Fitting a minibinder to a helical face of a DUF4296 protein

A surface that mixes oily and charged groups poses a chemical problem: a binder must cover the hydrophobic patches without leaving polar groups stripped of both water and partners. The target, a DUF4296 domain-containing protein from Cytophagales, offered such a surface, with methionines and aromatic rings among serines and acids. The binder was a helical minibinder of 79 residues. Nothing here was made or assayed, and all structures and binding effects were computed.

Target sequence: MRTIKWAVMLIFLSCNENSKPPKDILGREKMAEILADIHMAESRVSKMNLRSMDSSVVVFSKLQQDIWAKYEVDSSLYNKSYSYYASNPEAMNSLYEIVTQKLEKTDTTSVKQ

Starting binder sequence: SEDERLLRKALVLIAIIEESGELDEEIFEKIIKLYKRIKSPEFKELVIIKVLFVFLKTDNEELKKALRNLLEELERIDQ

Structure prediction before any mutation:
Amino acid sequence: MRTIKWAVMLIFLSCNENSKPPKDILGREKMAEILADIHMAESRVSKMNLRSMDSSVVVFSKLQQDIWAKYEVDSSLYNKSYSYYASNPEAMNSLYEIVTQKLEKTDTTSVKQ
Amino acid sequence: SEDERLLRKALVLIAIIEESGELDEEIFEKIIKLYKRIKSPEFKELVIIKVLFVFLKTDNEELKKALRNLLEELERIDQ
Repeated sequence: MRTIKWAVMLIFLSCNENSKPPKDILGREKMAEILADIHMAESRVSKMNLRSMDSSVVVFSKLQQDIWAKYEVDSSLYNKSYSYYASNPEAMNSLYEIVTQKLEKTDTTSVKQ
Repeated sequence: SEDERLLRKALVLIAIIEESGELDEEIFEKIIKLYKRIKSPEFKELVIIKVLFVFLKTDNEELKKALRNLLEELERIDQ
């Protein structure tokens, strides 16, 4: 029990406040909203039963542009932010905790049509 | 929920693959184990779809081959 307590203290010392992204990086909440919409767009495209994989990529690219417009971001800001979170395991895990909560909520809503 | 935690871990691993451009055996096996434990068919499908889109977008031939093998194994699990 004392060993677990020590490990928990270390986790707290490296928590969210010390992991705050640089100012030119999308914040966790906005990034999670974008990622959830990207996952849903990927799912939507895969279910369109399109003629080819190339057509799927083209349609996804258009949906992704709509996501950029919705959140007033561009691919450069998104890609830079993605690289930050992906290279920081604690930040990435915290980010995806929000993403999967959003995805679970959408799945539950869809099932209950 | 347990399925939400499993999905999160799988999607984080796939995001790491996408950023690093590498899929090693340890990560491959972890994704397989997580996938087998997910009960929600919709969440299983989200894992497959994300792997598929990383596969479609990459120009890295070695990663593309590894992702194809991962997709084939995931399909085999679902039969």

In the starting model, the binder's first helix lay along target Y96 and T100 and reached toward Y82. Its third helix crossed target H39, E42 and F60. Each variant was built on the best design so far and compared with it.

The first variant was E19Y/L23V. Binder E19, in the first helix, had hydrogen-bonded to target S83 and rested against S83 and A86, while L23 sat in a loop without lasting target contact. The pair was predicted to strengthen binding and was carried forward. Y19 lay on the same target residues without the hydrogen bond, V23 made no steady contact, and binder K57 settled onto target F60. A ring may cover these small residues better than a carboxylate, though the substitutions were not separated.

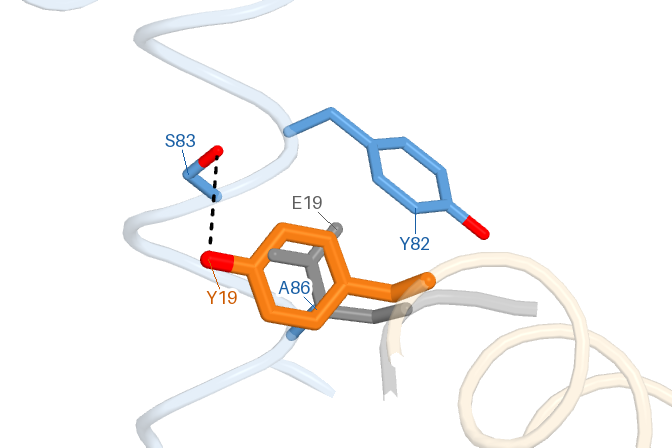
E19Y beside target Y82, S83 and A86, with the old side chain gray, the new one orange and target residues blue. Dashes in these pictures mark polar contacts in a single prediction; the discussion ignores those that don't recur across predictions.

K57F replaced that third-helix lysine lying against target F60. There was reason to expect stronger binding, and the substitution was kept. F57 touched target V57 as well as F60. An aromatic ring probably suited this hydrophobic patch better than a flexible chain with a charged tip.

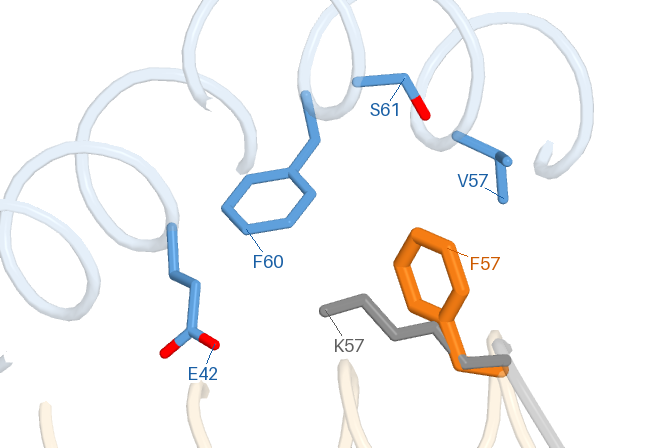
K57F near target E42, V57, F60 and S61.

In K36R/K50E, binder K36 of the second helix had no steady target contact, whereas K50 of the third had leaned on target H39 and formed a salt bridge with target E42. The variant was predicted to lose affinity. R36 stayed clear of the target, and E50 hydrogen-bonded to H39 but brought its negative charge close to E42. Trading attraction for repulsion was the likely cost.

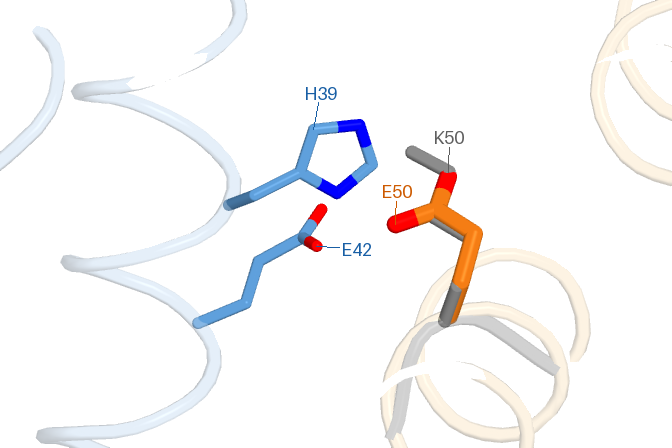
K50E beside target H39 and E42.

E4L/L7F/E18L/K50R altered that lysine and several first-helix residues. Binder E4 had touched target T100, Q101 and the like-charged E104, L7 had touched T100, and E18 had hydrogen-bonded to Y82. The modelled target found this an essentially unchanged partner, and it was set aside. L4 lay on T100 and E104, F7 reached L103, L18 rested on Y82, and R50 preserved the salt bridge. Added hydrophobic contact may have offset the lost hydrogen bond.

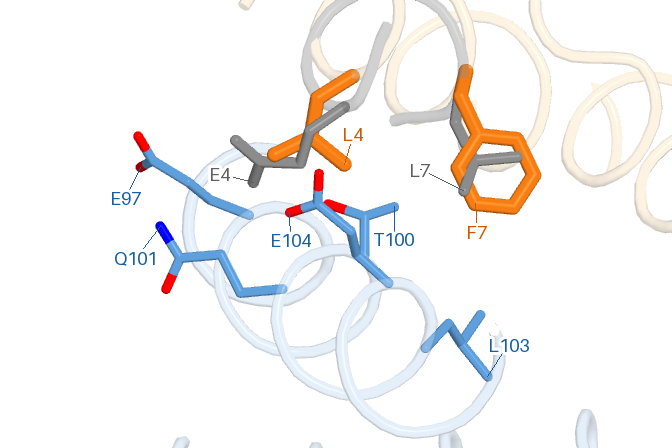
E4L and L7F near target E97, T100, Q101, L103 and E104.

L46I/L56D changed third-helix leucines: binder L46 had only grazed target L103 and D107, and L56 had rested on target M53. Computed recognition of the target was far poorer. I46 merely brushed H39, while D56 remained against M53. A carboxylate pressed on methionine gives up water with little in return, although the branched isoleucine could also have contributed.

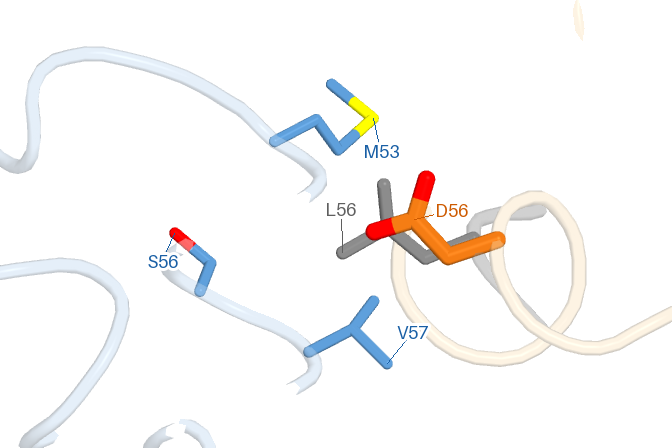
L56D near target M53, S56 and V57.

E4Q/R8Y altered the acid beside target E104 and binder R8, which had hydrogen-bonded to target N93 and stretched across Y96, E97 and T100. Introducing the pair was predicted to lower binding sharply. Q4 hardly touched its neighbors, and Y8 kept the packing but lost the hydrogen bond. Removing a positive charge near E97 may have added to the damage.

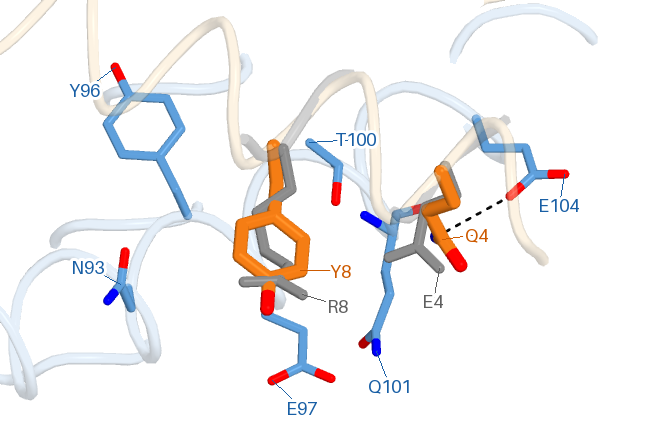
R8Y and E4Q near target N93, Y96, E97, T100, Q101 and E104.

Y19F/L46G trimmed binder Y19, by then lying on target Y82, S83 and A86, and the loosely engaged L46. The substitutions greatly weakened predicted binding. F19 kept S83 and A86 but left Y82, and G46 made no lasting contact. Glycine tends to destabilize helices, so the loss could not simply be assigned to the missing hydroxyl.

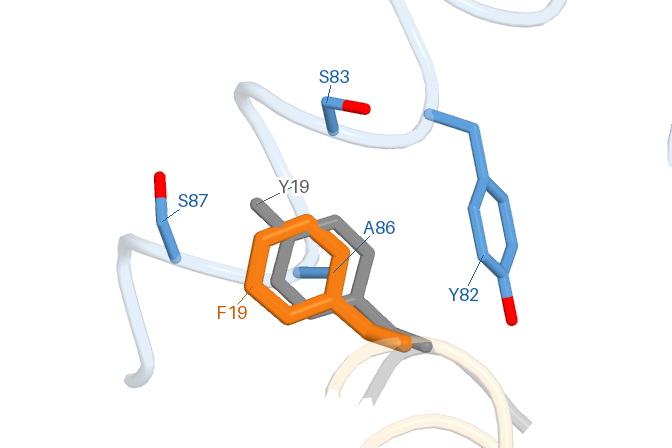
Y19F near target Y82, S83, A86 and S87.

K50H changed only the binder lysine that touched target H39 and paired with target E42. There was reason to expect much weaker binding. The complex could not be modelled reliably, so no new contacts could be read. Histidine is shorter and mostly uncharged at neutral pH, and probably could not sustain the salt bridge, though that did not explain why it fared worse than the variant with glutamate.

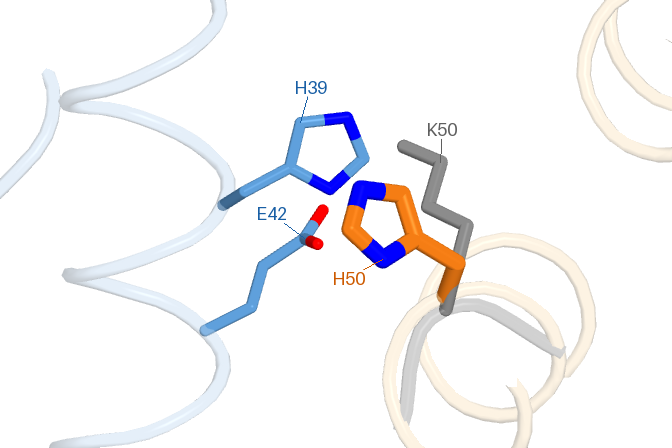
K50H beside target H39 and E42, with the variant laid onto the earlier design's pose.

E42K/L46M/K50A/F53L reworked the binder's third helix. Besides changing L46 and the salt-bridging K50, it replaced binder E42, which had touched target D107, and binder F53, which had covered target E42, V45 and F60. The variant was predicted to lose much of its affinity. Again no dependable arrangement emerged. Losing the lysine was a plausible cause, but the other substitutions could not be cleared.

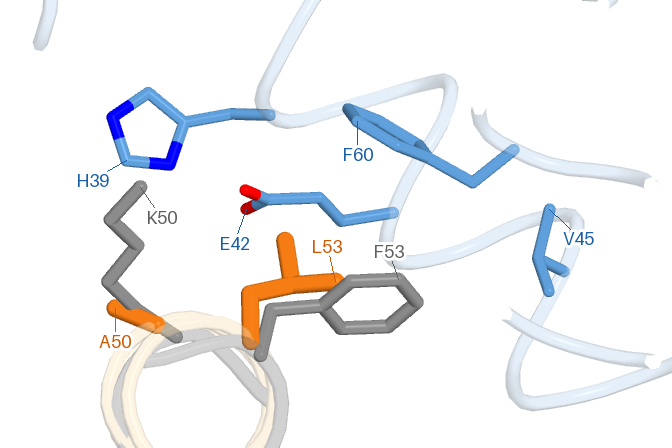
F53L and K50A near target H39, E42, V45 and F60, with the variant laid onto the earlier design's pose.

F43A/K50D replaced the same lysine along with binder F43, a third-helix ring resting on target E104 and D107. In the model, the target found this a looser partner. A43 lost hold of the target, and D50 formed a salt bridge with target R2 but sat near target E42. The new ion pair apparently did not repay the repulsion and the missing ring.

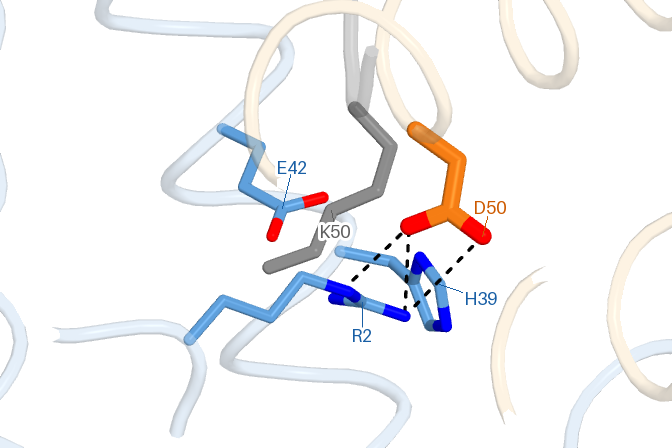
K50D near target R2, H39 and E42.

Y19I exchanged the binder tyrosine on target Y82, S83 and A86 for an aliphatic residue. Predicted recognition was about intact, and the design retained tyrosine. I19 touched the same residues, and binder A15 and E18 also packed against Y82. This suggested that nonpolar bulk could serve here without a ring or hydroxyl.

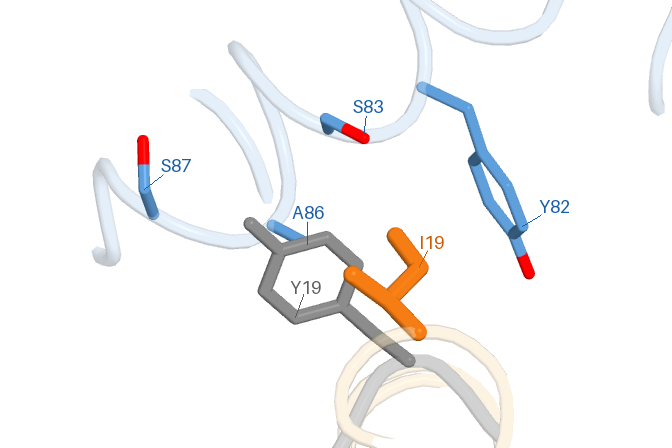
Y19I near target Y82, S83, A86 and S87.

F53N replaced the binder ring spanning target E42, V45 and F60. Introducing it was expected to lower binding severely. N53 touched only E42. The small amide evidently could not cover the hydrophobic surface of V45 and F60.

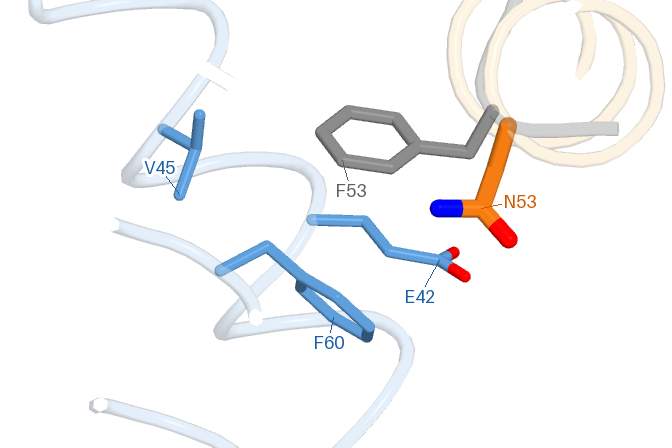
F53N near target E42, V45 and F60.

E4H/A15W/Y19N/F43H altered binder E4 and F43, both against target E104, along with Y19 on the Y82 patch and A15, which had only skimmed target Y82 and M92. The combination weakened computed binding. H4 hydrogen-bonded to E104, and W15 hydrogen-bonded to Y82 while lying on A86 and M92. However, N19 retained only A86, and H43 scarcely reached E104. Those losses may have outweighed the new contacts.

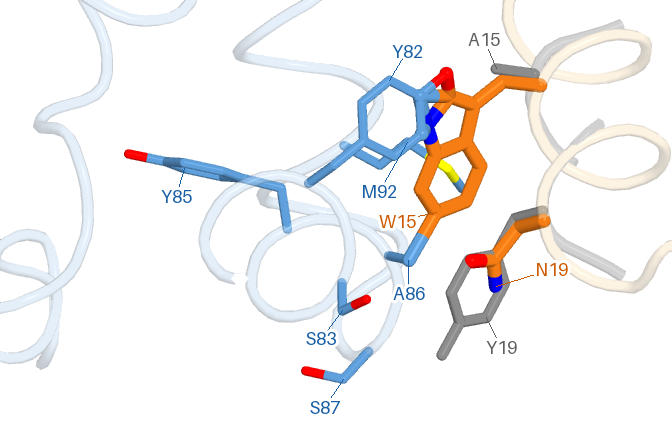
A15W and Y19N near target Y82, S83, Y85, A86, S87 and M92.

In E4R/L7M/E45D/L46F, binder E4 had faced the like charge of target E104, L7 had touched T100, E45 had formed a salt bridge with target K47, and L46 had grazed L103 and D107. There was reason to expect stronger binding, and this became the best design so far. R4 formed a salt bridge with E104, M7 stayed on T100, D45 lost steady contact, and F46 packed against target H39, M40 and L103. Charge pairing and fuller packing were both plausible contributors, but neither was isolated.

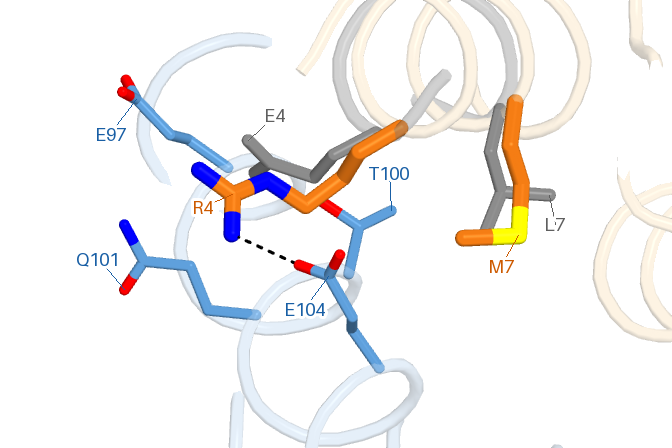
E4R and L7M near target E97, T100, Q101 and E104.

R4P/S20A/F43H/K50R changed the binder arginine paired with target E104, the noncontacting S20, F43 on E104, and K50 at target H39 and E42. The variant was predicted to keep roughly the same affinity and was not adopted. P4 touched only E104, A20 stayed clear, H43 hydrogen-bonded to E104, and R50 maintained its salt bridge. The new hydrogen bond may have compensated for losing R4, and proline is often tolerated near a helix's start.

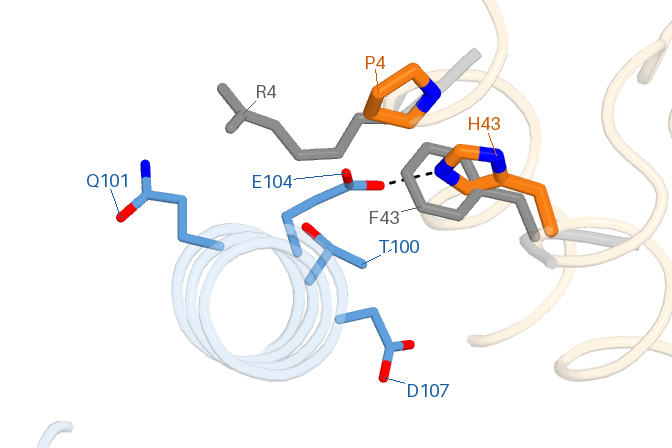
R4P and F43H near target T100, Q101, E104 and D107.

R4M/L11V/E18L/F57E reached across the interface. Binder R4 had paired with target E104, L11 had lain on H39 and Y96, E18 had hydrogen-bonded to Y82, and F57 had covered V57 and F60. The target was predicted to find this a far looser partner. No trustworthy model of the complex resulted. Other substitutions at 4 and E18L itself had been tolerated in combination, so suspicion fell on the shortened residue 11 and the charge at 57.

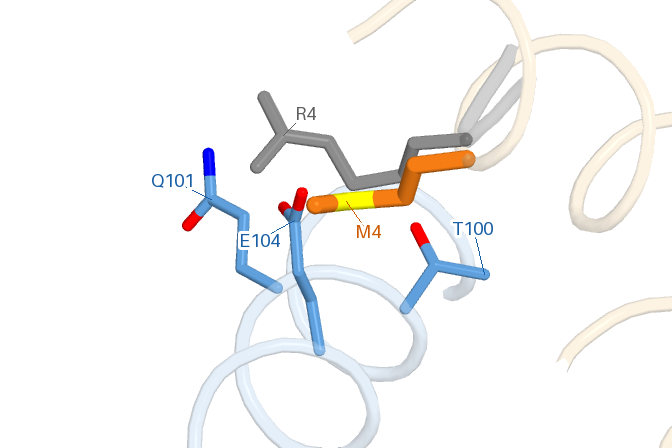
R4M near target T100, Q101 and E104, with the variant laid onto the earlier design's pose.

R4N/F53R replaced the binder's partner for target E104 and its ring over target E42, V45 and F60. Modelled recognition was much poorer. N4 hydrogen-bonded to T100 and E104, while R53 formed a salt bridge with target E42 and a hydrogen bond to Q64 but left V45 and F60. As with F53N, uncovering that hydrophobic patch was the likely problem.

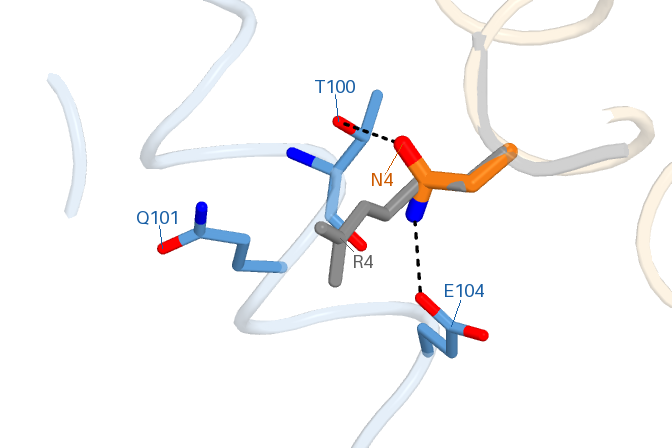
R4N near target T100, Q101 and E104.

The best design overall carried E4R/L7M/E19Y/L23V/E45D/L46F/K57F. It was predicted to bind far better than the starting design, with a confidently modelled interface.

Final binder sequence: SEDRRLMRKALVLIAIIEYSGEVDEEIFEKIIKLYKRIKSPEFKDFVIIKVLFVFLFTDNEELKKALRNLLEELERIDQ

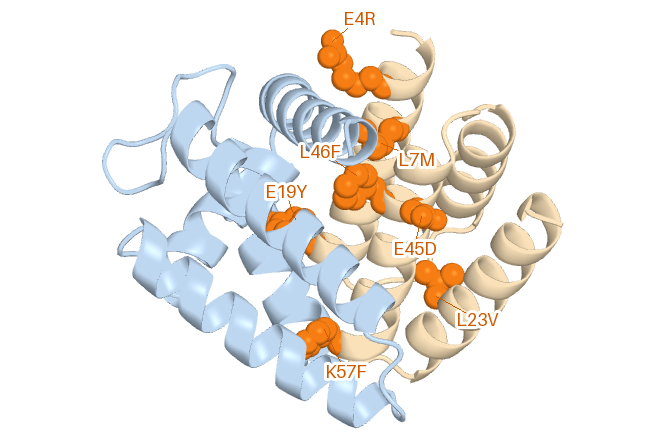
The final complex, with the target pale blue, the binder pale orange and side chains that differ from the start as orange spheres.

For this target, the predictions favored phenylalanines at binder positions 53 and 57, covering target V45, V57 and F60, and a long positive side chain, lysine or arginine, at 50 to pair with target E42. Binder position 19 did well with tyrosine or isoleucine against target S83 and A86. With support only from combined substitutions, they also favored binder F46 against target H39, M40 and L103, and keeping binder R8 and L11 over target Y96, F43 on target E104, and L56 on target M53. Arginine at binder position 4 complemented target E104, although that position seemed more forgiving. The predictions argued against acids or histidine at binder position 50, polar replacements at 53 and, less certainly, acids at 56 or 57. New hydrogen bonds and salt bridges did not appear to make up for leaving the target's hydrophobic surface uncovered.